Designing a nanobody against a DUF2190 family protein

The target is a DUF2190 family protein from Desulfovibrionaceae.

Target sequence: MAQNHICKGKVLDWTNGTGSDVLSGQAVVVGSIFAVALGDIADGESGVLSISEVYALPKAAEALTQGAKVYWDVDGDPKNGVVGSGALTATALNNVYTGVVMNAAVADAETVNVKINA

Starting nanobody, numbered sequentially along its chain: QVKLQQSGGGLVQPGGSLRLSCAASESIISNYPVGWYRQAPGNQRELVATIAKDGRTRYADSVKGRFTISRDNAKNTVYLQMNNLEPGDTAVYYCNLHPSGGYRYSGLYWGQGTQVTVSS

Modelled complex:
Amino acid sequence: MAQNHICKGKVLDWTNGTGSDVLSGQAVVVGSIFAVALGDIADGESGVLSISEVYALPKAAEALTQGAKVYWDVDGDPKNGVVGSGALTATALNNVYTGVVMNAAVADAETVNVKINA
Amino acid sequence: QVKLQQSGGGLVQPGGSLRLSCAASESIISNYPVGWYRQAPGNQRELVATIAKDGRTRYADSVKGRFTISRDNAKNTVYLQMNNLEPGDTAVYYCNLHPSGGYRYSGLYWGQGTQVTVSS
């Protein structure tokens, strides 16, 4: 292990300044980093975000192939979910790079397994 | 702390109408997508109507053409207008302010629930 090694880089310490509570499993964008909250983080409090590993995340009504890059549309419409609550899409424009699809998902699937920041 | 206060439920005959209201204690209703859910005894909670911040809506197939979701930001309130009610609409109805990125049943702010009973 190199002497400049700090950590494995799998998590990010984060202070919630959003004005709202963040729930475990919720997507959180920190600058250009897509993250998933590992626990509930009240507004004004600090907690830990995952920036690695595989998560099942809400997706738009489009088919996604294994290995495809996906992007988080913060105002996107998840399949069978609350409109405008956010969804993964293959469309990069104006969206945040999230990661790569681990398993193909048909258009009607509500979620897709994504290795984040891959 | 935000509170969601629901009203407008009750007993109605088939074919009747009700309007449910969901009022927030703070002026935040415009900051969130909103869902209306229902749960009948022995069933899982079902999303029946949603409205995005920009006013786009979506409905479950079972209620399309009969239910209408709307938002009045000046009154900090979301409504569910339910027309042509059927016995299958009998359930406890919940409103939810939905933070971005949550799964469809994982809401931050829930109303207390209101009973709707459709019976002859």
């Amino acid at each position: 292990m190199a002497q400049n090694h700090i950590c494995k880089g799998k998590v990010l310490d984060w202070t919630n300044g959003t004005g709202s509570d963040v729930l475990s499993g919720q997507a959180v964008v920190v600058g250009s980093i897509f993250a998933v909250a590992l626990g509930d983080i009240a507004d004004g409090e600090s907690g830990v975000l995952s920036i690695s590993e595989v998560y099942a995340l809400p997706k738009a009504a489009e088919a996604l192939t294994q290995g495809a890059k996906v992007y988080w549309d913060v105002d996107g419409d998840p399949k069978n979910g609350v409109v405008g609550s956010g969804a993964l899409t293959a469309t990069a424009l104006n969206n945040v790079y999230t990661g790569v699809v681990m398993n193909a998902a048909v258009a009607d699937a509500e979620t897709v397994n994504v290795k984040i920041n891959a | 702390q935000v509170k969601l206060q629901q009203s407008g439920g009750g007993l109605v005959q088939p074919g009747g109408s009700l309007r449910l209201s969901c009022a927030a204690s703070e002026s935040i209703i415009s900051n969130y997508p909103v869902g209306w859910y229902r749960q009948a005894p022995g069933n899982q909670r079902e999303l029946v109507a949603t409205i995005a911040k920009d006013g786009r809506t979506r409905y479950a197939d079972s209620v399309k053409g009969r239910f209408t979701i709307s938002r009045d930001n000046a009154k900090n309130t979301v409504y569910l207008q339910m027309n042509n009610l059927e016995p299958g609409d009998t359930a406890v109805y919940y409103c939810n302010l939905h933070p971005s990125g949550g799964y469809r049943y994982s809401g931050l702010y829930w109303g207390q629930g209101t009973q709707v009973t459709v019976s002859s």

All structures and effects on binding described here are computer predictions, not measurements.

1. Problem: The starting nanobody is the first baseline. Its Y32 (CDR1) hydrogen-bonds to target S20, and the backbone of S100 (CDR3) to target Q26. What does Y32H+S100Q do?

Solution: The pair is predicted to improve binding and becomes the baseline. Both bonds survive, while Q100 adds one to the backbone of target G84 and packs against S85. Glutamine's longer reach probably helps, though neither substitution is tested alone.

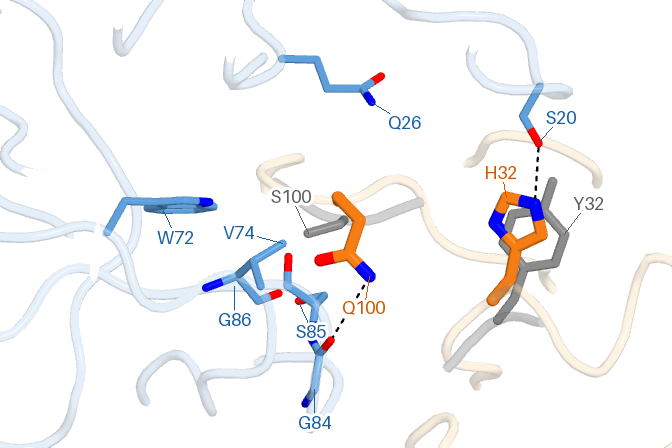
Y32H+S100Q near target S20, Q26, G84 and S85, with old side chains gray, new ones orange and target residues blue. Throughout, dashed lines are the polar contacts of just the one model drawn; a bond that most other predictions lack is treated as absent in the text.

2. Problem: In CDR2, R56 bonds to the backbone of target D75 and forms a salt bridge with D77. R58 bonds to the target backbone at P78 and G81 and rests on V83. How does R56M+R58N fare?

Solution: By the model, it is much less likely to bind. No reliable pose emerges, plausibly because two positive charges facing an acidic loop are gone.

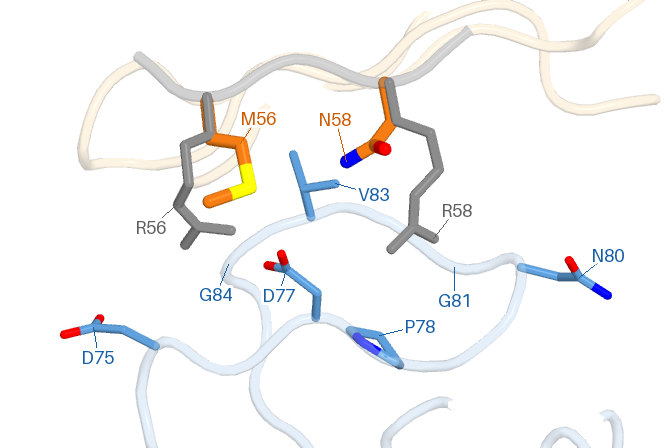
R56M+R58N overlaid on the baseline pose, near target D75, D77 and V83.

3. Problem: CDR2 residues I51 and T57 only graze target V83. What follows from I51T+T57S?

Solution: Predicted binding is essentially unchanged, and the baseline stays. T51 still grazes target V83 and S57 makes no lasting contact, so both positions seem peripheral.

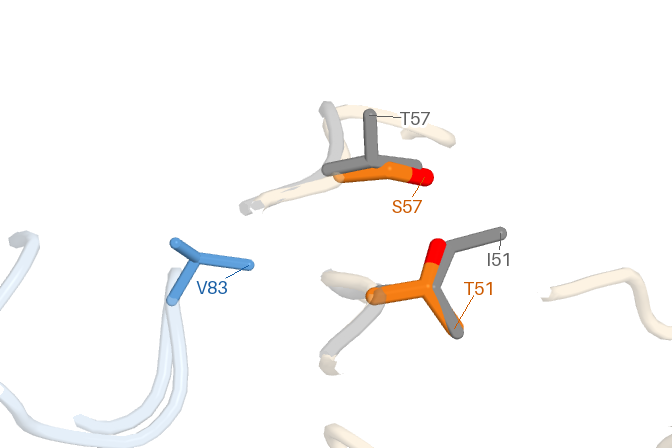
I51T+T57S beside target V83.

4. Problem: R58 holds the target backbone at P78 and G81, and P99 (CDR3) lies against target Q26. What about R58V+P99R?

Solution: A far weaker binder is expected, with no dependable placement. Valine cannot make arginine's side-chain hydrogen bonds, and losing proline may loosen CDR3; either could be responsible.

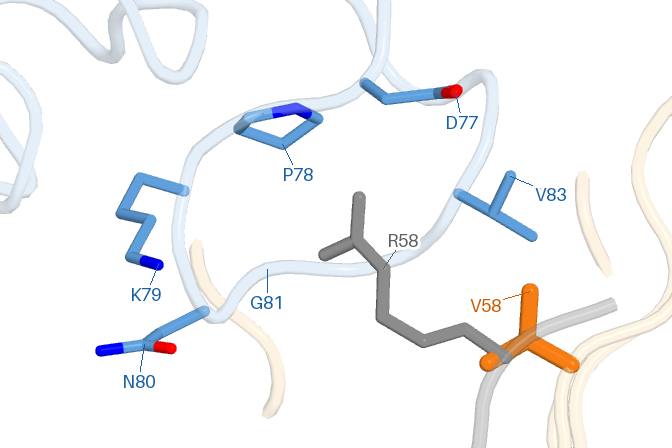
R58V near target P78, G81 and V83.

5. Problem: In CDR2, T50 contacts target V82 and the V83 backbone, A52 rests on V83, and K53 and R56 pair with target D75 and D77. What does T50S+A52N+K53Y+R56N do?

Solution: It is predicted to impair binding severely, and the model settles on no pose. Removing both salt bridges while making the valine contacts more polar is the likely cost.

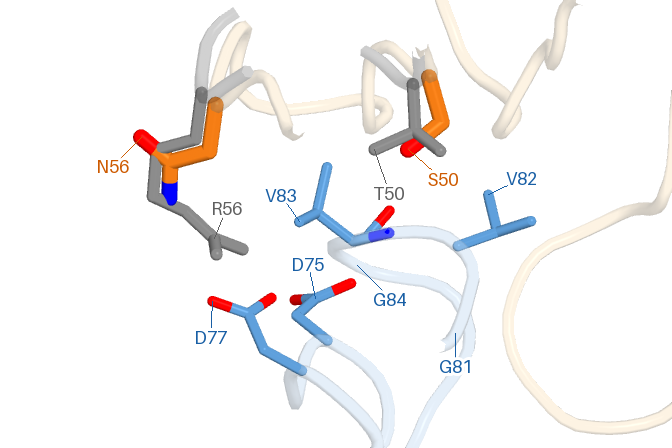
T50S+R56N overlaid on the baseline pose, near target D75, D77, V82 and V83.

6. Problem: I28 (CDR1) brushes target S20, and A52 sits against target V83. How does I28V+A52Q compare?

Solution: Expected affinity is sharply reduced, and the pose becomes uncertain. Since I28 contributes little contact, the likelier cause is glutamine crowding a spot that fits alanine.

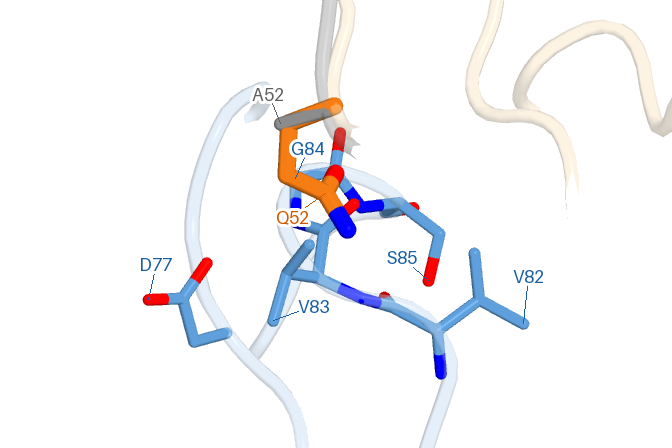
A52Q overlaid on the baseline pose, near target V82, V83 and G84.

7. Problem: In CDR3, G102 lightly touches target Q26 and P58, and Y109 target S20 and D21. What comes of G102N+Y109S?

Solution: The pair is predicted to diminish binding. N102 bonds to the backbone of target S24, but S109 loses touch and binder R104 loses its salt bridge to target E110. The new bond apparently fails to offset the losses.

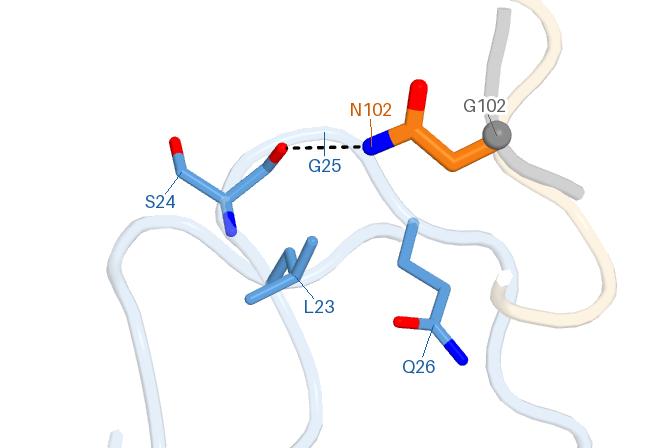
G102N near target L23, S24, G25 and Q26.

8. Problem: H32 and Q100 retain their trial 1 contacts. In CDR3, Y103 rests on target T111, while R104 contacts target N80 and G81 and pairs with E110. What does H32Y+Q100S+Y103N+R104P do?

Solution: The variant is less likely to bind, by the model. S100 lacks glutamine's extra contacts, N103 only skims target G25, and P104 lies on target P58. Undoing trial 1 and removing a salt bridge probably outweigh a new backbone bond from binder G101 to target A27.

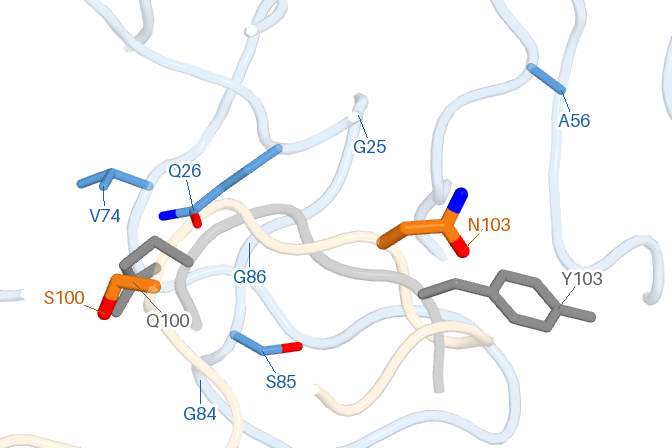
Q100S+Y103N near target G25, Q26, G84 and S85.

9. Problem: R58 contacts target P78, G81 and V83, and G101 (CDR3) shares a backbone hydrogen bond with target S85. How does R58I+G101H fare?

Solution: It is expected to be a much weaker binder, without a trustworthy pose. Arginine's bonds are again removed, and histidine may also crowd the backbone pairing.

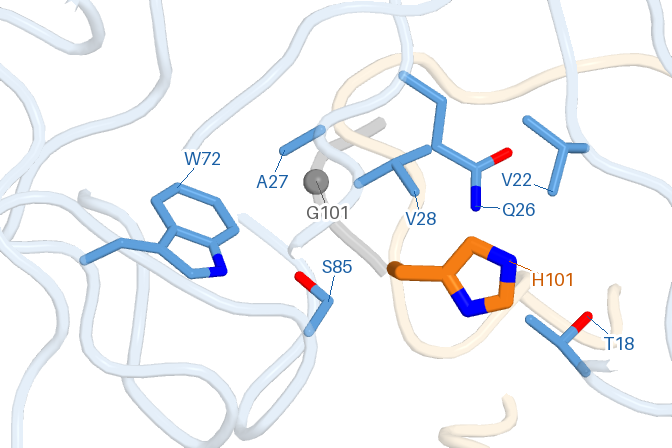
G101H overlaid on the baseline pose, near target Q26, A27, W72 and S85.

10. Problem: G101 bonds to target S85, and R104 pairs with target E110. What follows from G101D+R104E?

Solution: Binding is predicted to be greatly impaired. D101 moves against target V74, and E104 merely skims target L23 and S24. Reversing the charge that faced target E110 plausibly displaces the loop.

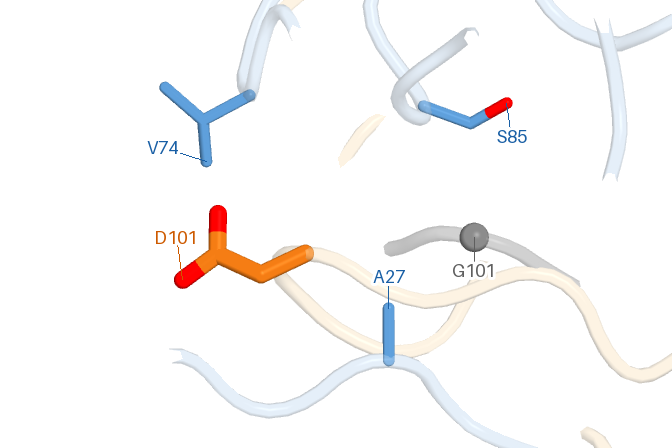
G101D near target A27, V74 and S85, with the baseline overlaid on the new pose.

11. Problem: G101 pairs with the backbone of target S85, and Y109 brushes target S20 and D21. What about G101S+Y109L?

Solution: These substitutions are expected to reduce affinity. S101 touches target Q26 but lacks the S85 bond, L109 has no stable contact, and binder Y103 and R104 lose some packing. A small shift in CDR3 may be responsible.

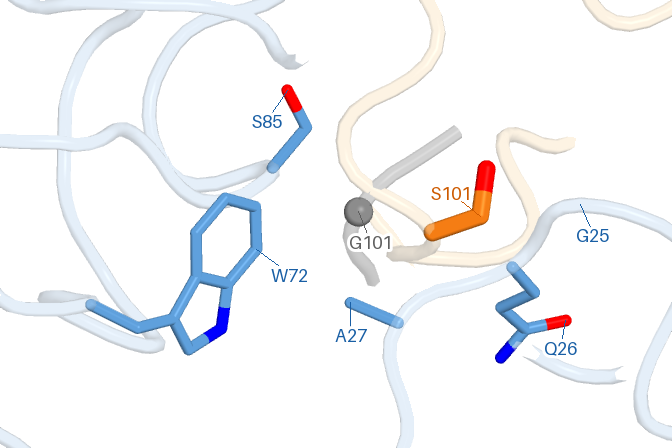
G101S near target Q26, A27 and S85.

12. Problem: K53 forms a salt bridge with target D75, and G101 bonds to target S85. What does K53R+G101D do?

Solution: It is predicted to boost binding and becomes the baseline. R53 keeps the salt bridge, and D101 keeps the backbone bond while packing against target Q26. Binder P99 and G102 gain backbone bonds to target Q26 and S85, respectively, which may explain the gain. Aspartate can thus fit at 101, pointing to R104E as the likelier problem in trial 10.

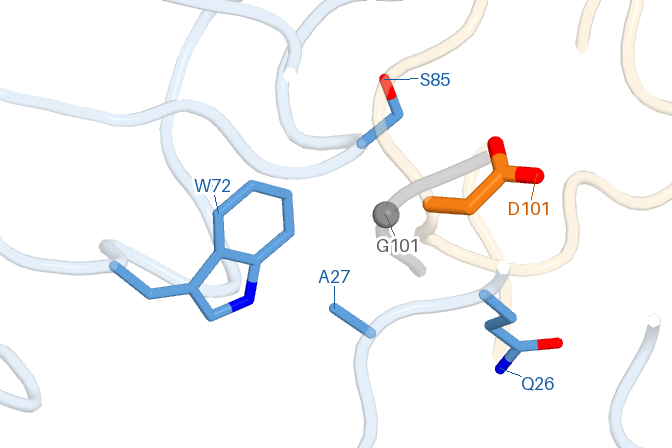
G101D near target Q26, A27, W72 and S85.

13. Problem: Q100 now bonds to the target backbone at V74 and G84, D101 contacts target Q26 and S85, Y103 target A56 and P58, and R104 target N80, G81 and E110. How does Q100G+D101G+Y103A+R104G compare?

Solution: The model makes it far less likely to bind. G101 bonds to the target backbone at A27 and S85, but the other three barely make contact. Backbone pairing seemingly cannot replace so many side chains.

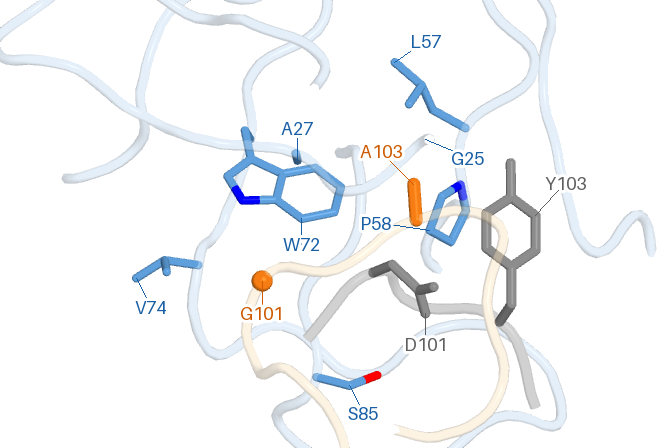
D101G+Y103A near target A27, P58 and S85, with the baseline overlaid on the new pose.

14. Problem: T50 contacts target V82 and V83, D101 and G102 bond to target S85, and Y103 contacts target A56 and P58. What comes of T50V+D101G+G102L+Y103N?

Solution: The set is expected to enhance affinity and becomes the baseline. V50 packs against both target valines, G101 keeps the S85 bond, and L102 covers target L23, G25 and Q26. Binder Q100 gains a backbone bond to target A27, while N103 and framework L47 lose contact. Added nonpolar packing is a plausible cause, though no substitution is isolated.

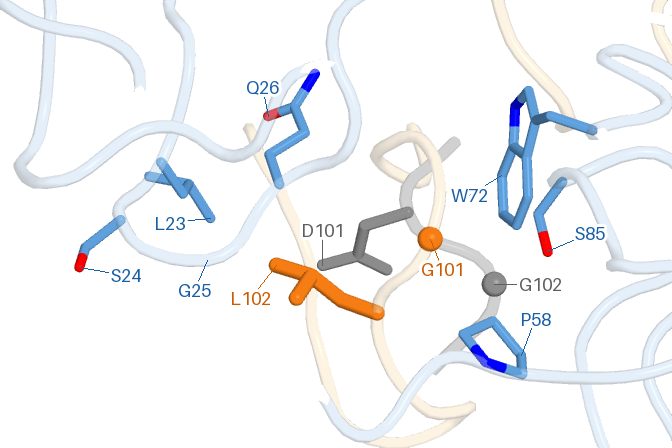
D101G+G102L near target L23, G25, Q26 and S85.

15. Problem: In CDR3, L108 now rests on target L23, and Y109 packs against target D21, bonding to its side chain and backbone. What does L108D+Y109T do?

Solution: Predicted binding is greatly diminished. D108 still touches target L23, T109 loses contact, and binder Q100 loses several interactions. Binder E26 also nears the like-charged target D43. Threonine is probably too short to reach target D21, and aspartate suits a leucine neighbor poorly.

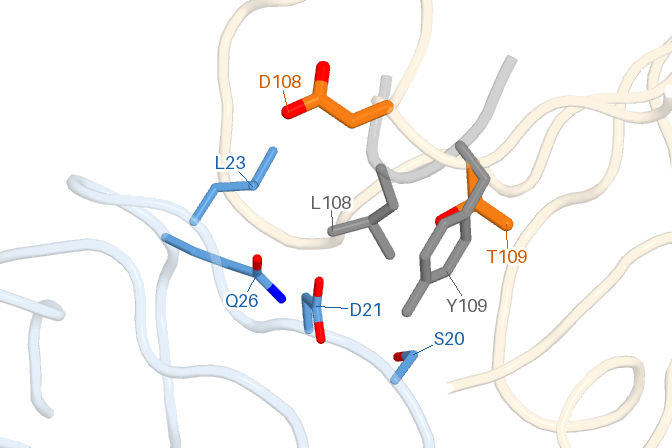
L108D+Y109T near target D21 and L23.

16. Problem: With L108 on target L23 and Y109 on target D21, how does L108F+Y109K fare?

Solution: A much weaker binder is expected. F108 moves to target S20, K109 only grazes target D21, and binder Q100 loses its bond to target A27. An opposite charge apparently does not replace tyrosine's fit, though phenylalanine may share the blame.

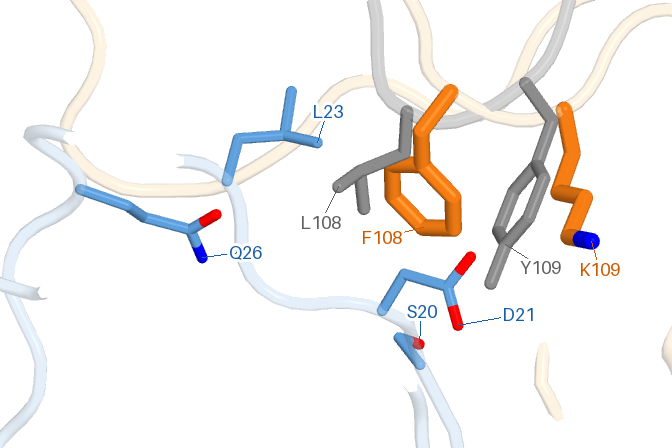
L108F+Y109K near target S20, D21 and L23.

17. Problem: R58 now pairs with target D77 and rests on V83, while G101 bonds to target S85. What about R58L+G101R?

Solution: The pair is predicted to impair binding heavily. L58 keeps the packing but loses the salt bridge. R101 retains its bond and adds contacts with target A27 and W72, yet binder Q100 loses its hold on A27. Every variant lacking R58 fares badly, suggesting that it matters, although it never changes alone.

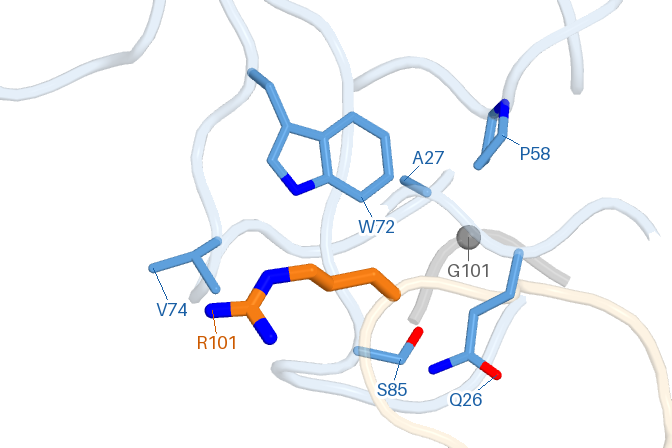
G101R near target A27, W72 and S85.

18. Problem: P33 (CDR1) rests on target V82 and S85, and L102 on target L23, G25 and Q26. R104 pairs with target E110, and Y109 holds target D21. What follows from P33T+L102I+R104N+Y109G?

Solution: By the model, it is far less likely to bind. The pose shifts, T33 bonds to the target backbone at V83 and G84, and I102 keeps leucine's contacts. N104 and G109 lose hold of the target, which is probably the main cost.

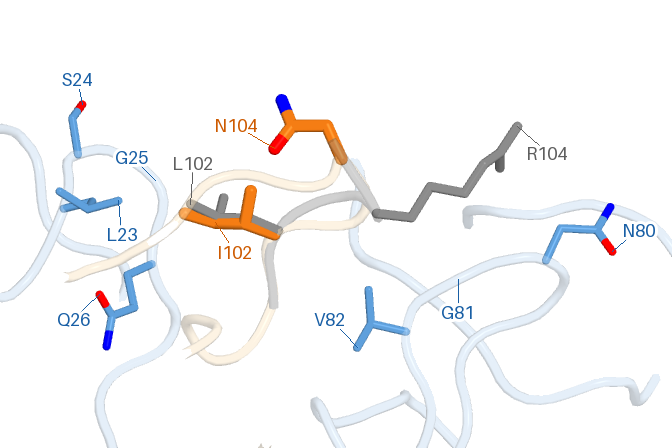
L102I+R104N near target L23, Q26, N80 and G81.

The best design comes from trial 14 and carries Y32H+T50V+K53R+S100Q+G102L+Y103N relative to the start. It has a confidently modelled interface and is expected to be a far stronger binder than the starting nanobody.

Final sequence: QVKLQQSGGGLVQPGGSLRLSCAASESIISNHPVGWYRQAPGNQRELVAVIARDGRTRYADSVKGRFTISRDNAKNTVYLQMNNLEPGDTAVYYCNLHPQGLNRYSGLYWGQGTQVTVSS

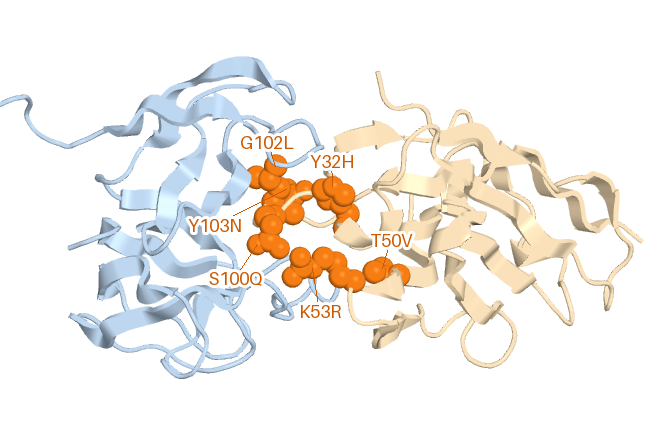
The final complex, with the target pale blue, the binder pale orange and side chains that differ from the start as orange spheres.

The predictions favor positive side chains facing the target's acids: binder R53 for D75, R56 and R58 for D77, and R104 for E110. They favor compact nonpolar residues (P33, V50, A52) against target V82 and V83, and leucines at 102 and 108 around target L23. Binder Q100 supplies a long polar side chain reaching target W72, V74 and S85, while glycine or aspartate at 101 can preserve the backbone bond to S85. H32 bonds to target S20, and Y109 offers a ring and a hydroxyl to target D21.

Binder positions 51, 57 and 103 appear more tolerant. The predictions disfavor removing or reversing the positive charges, enlarging A52 and replacing Y109, though each of these lessons rests on substitutions made in combination.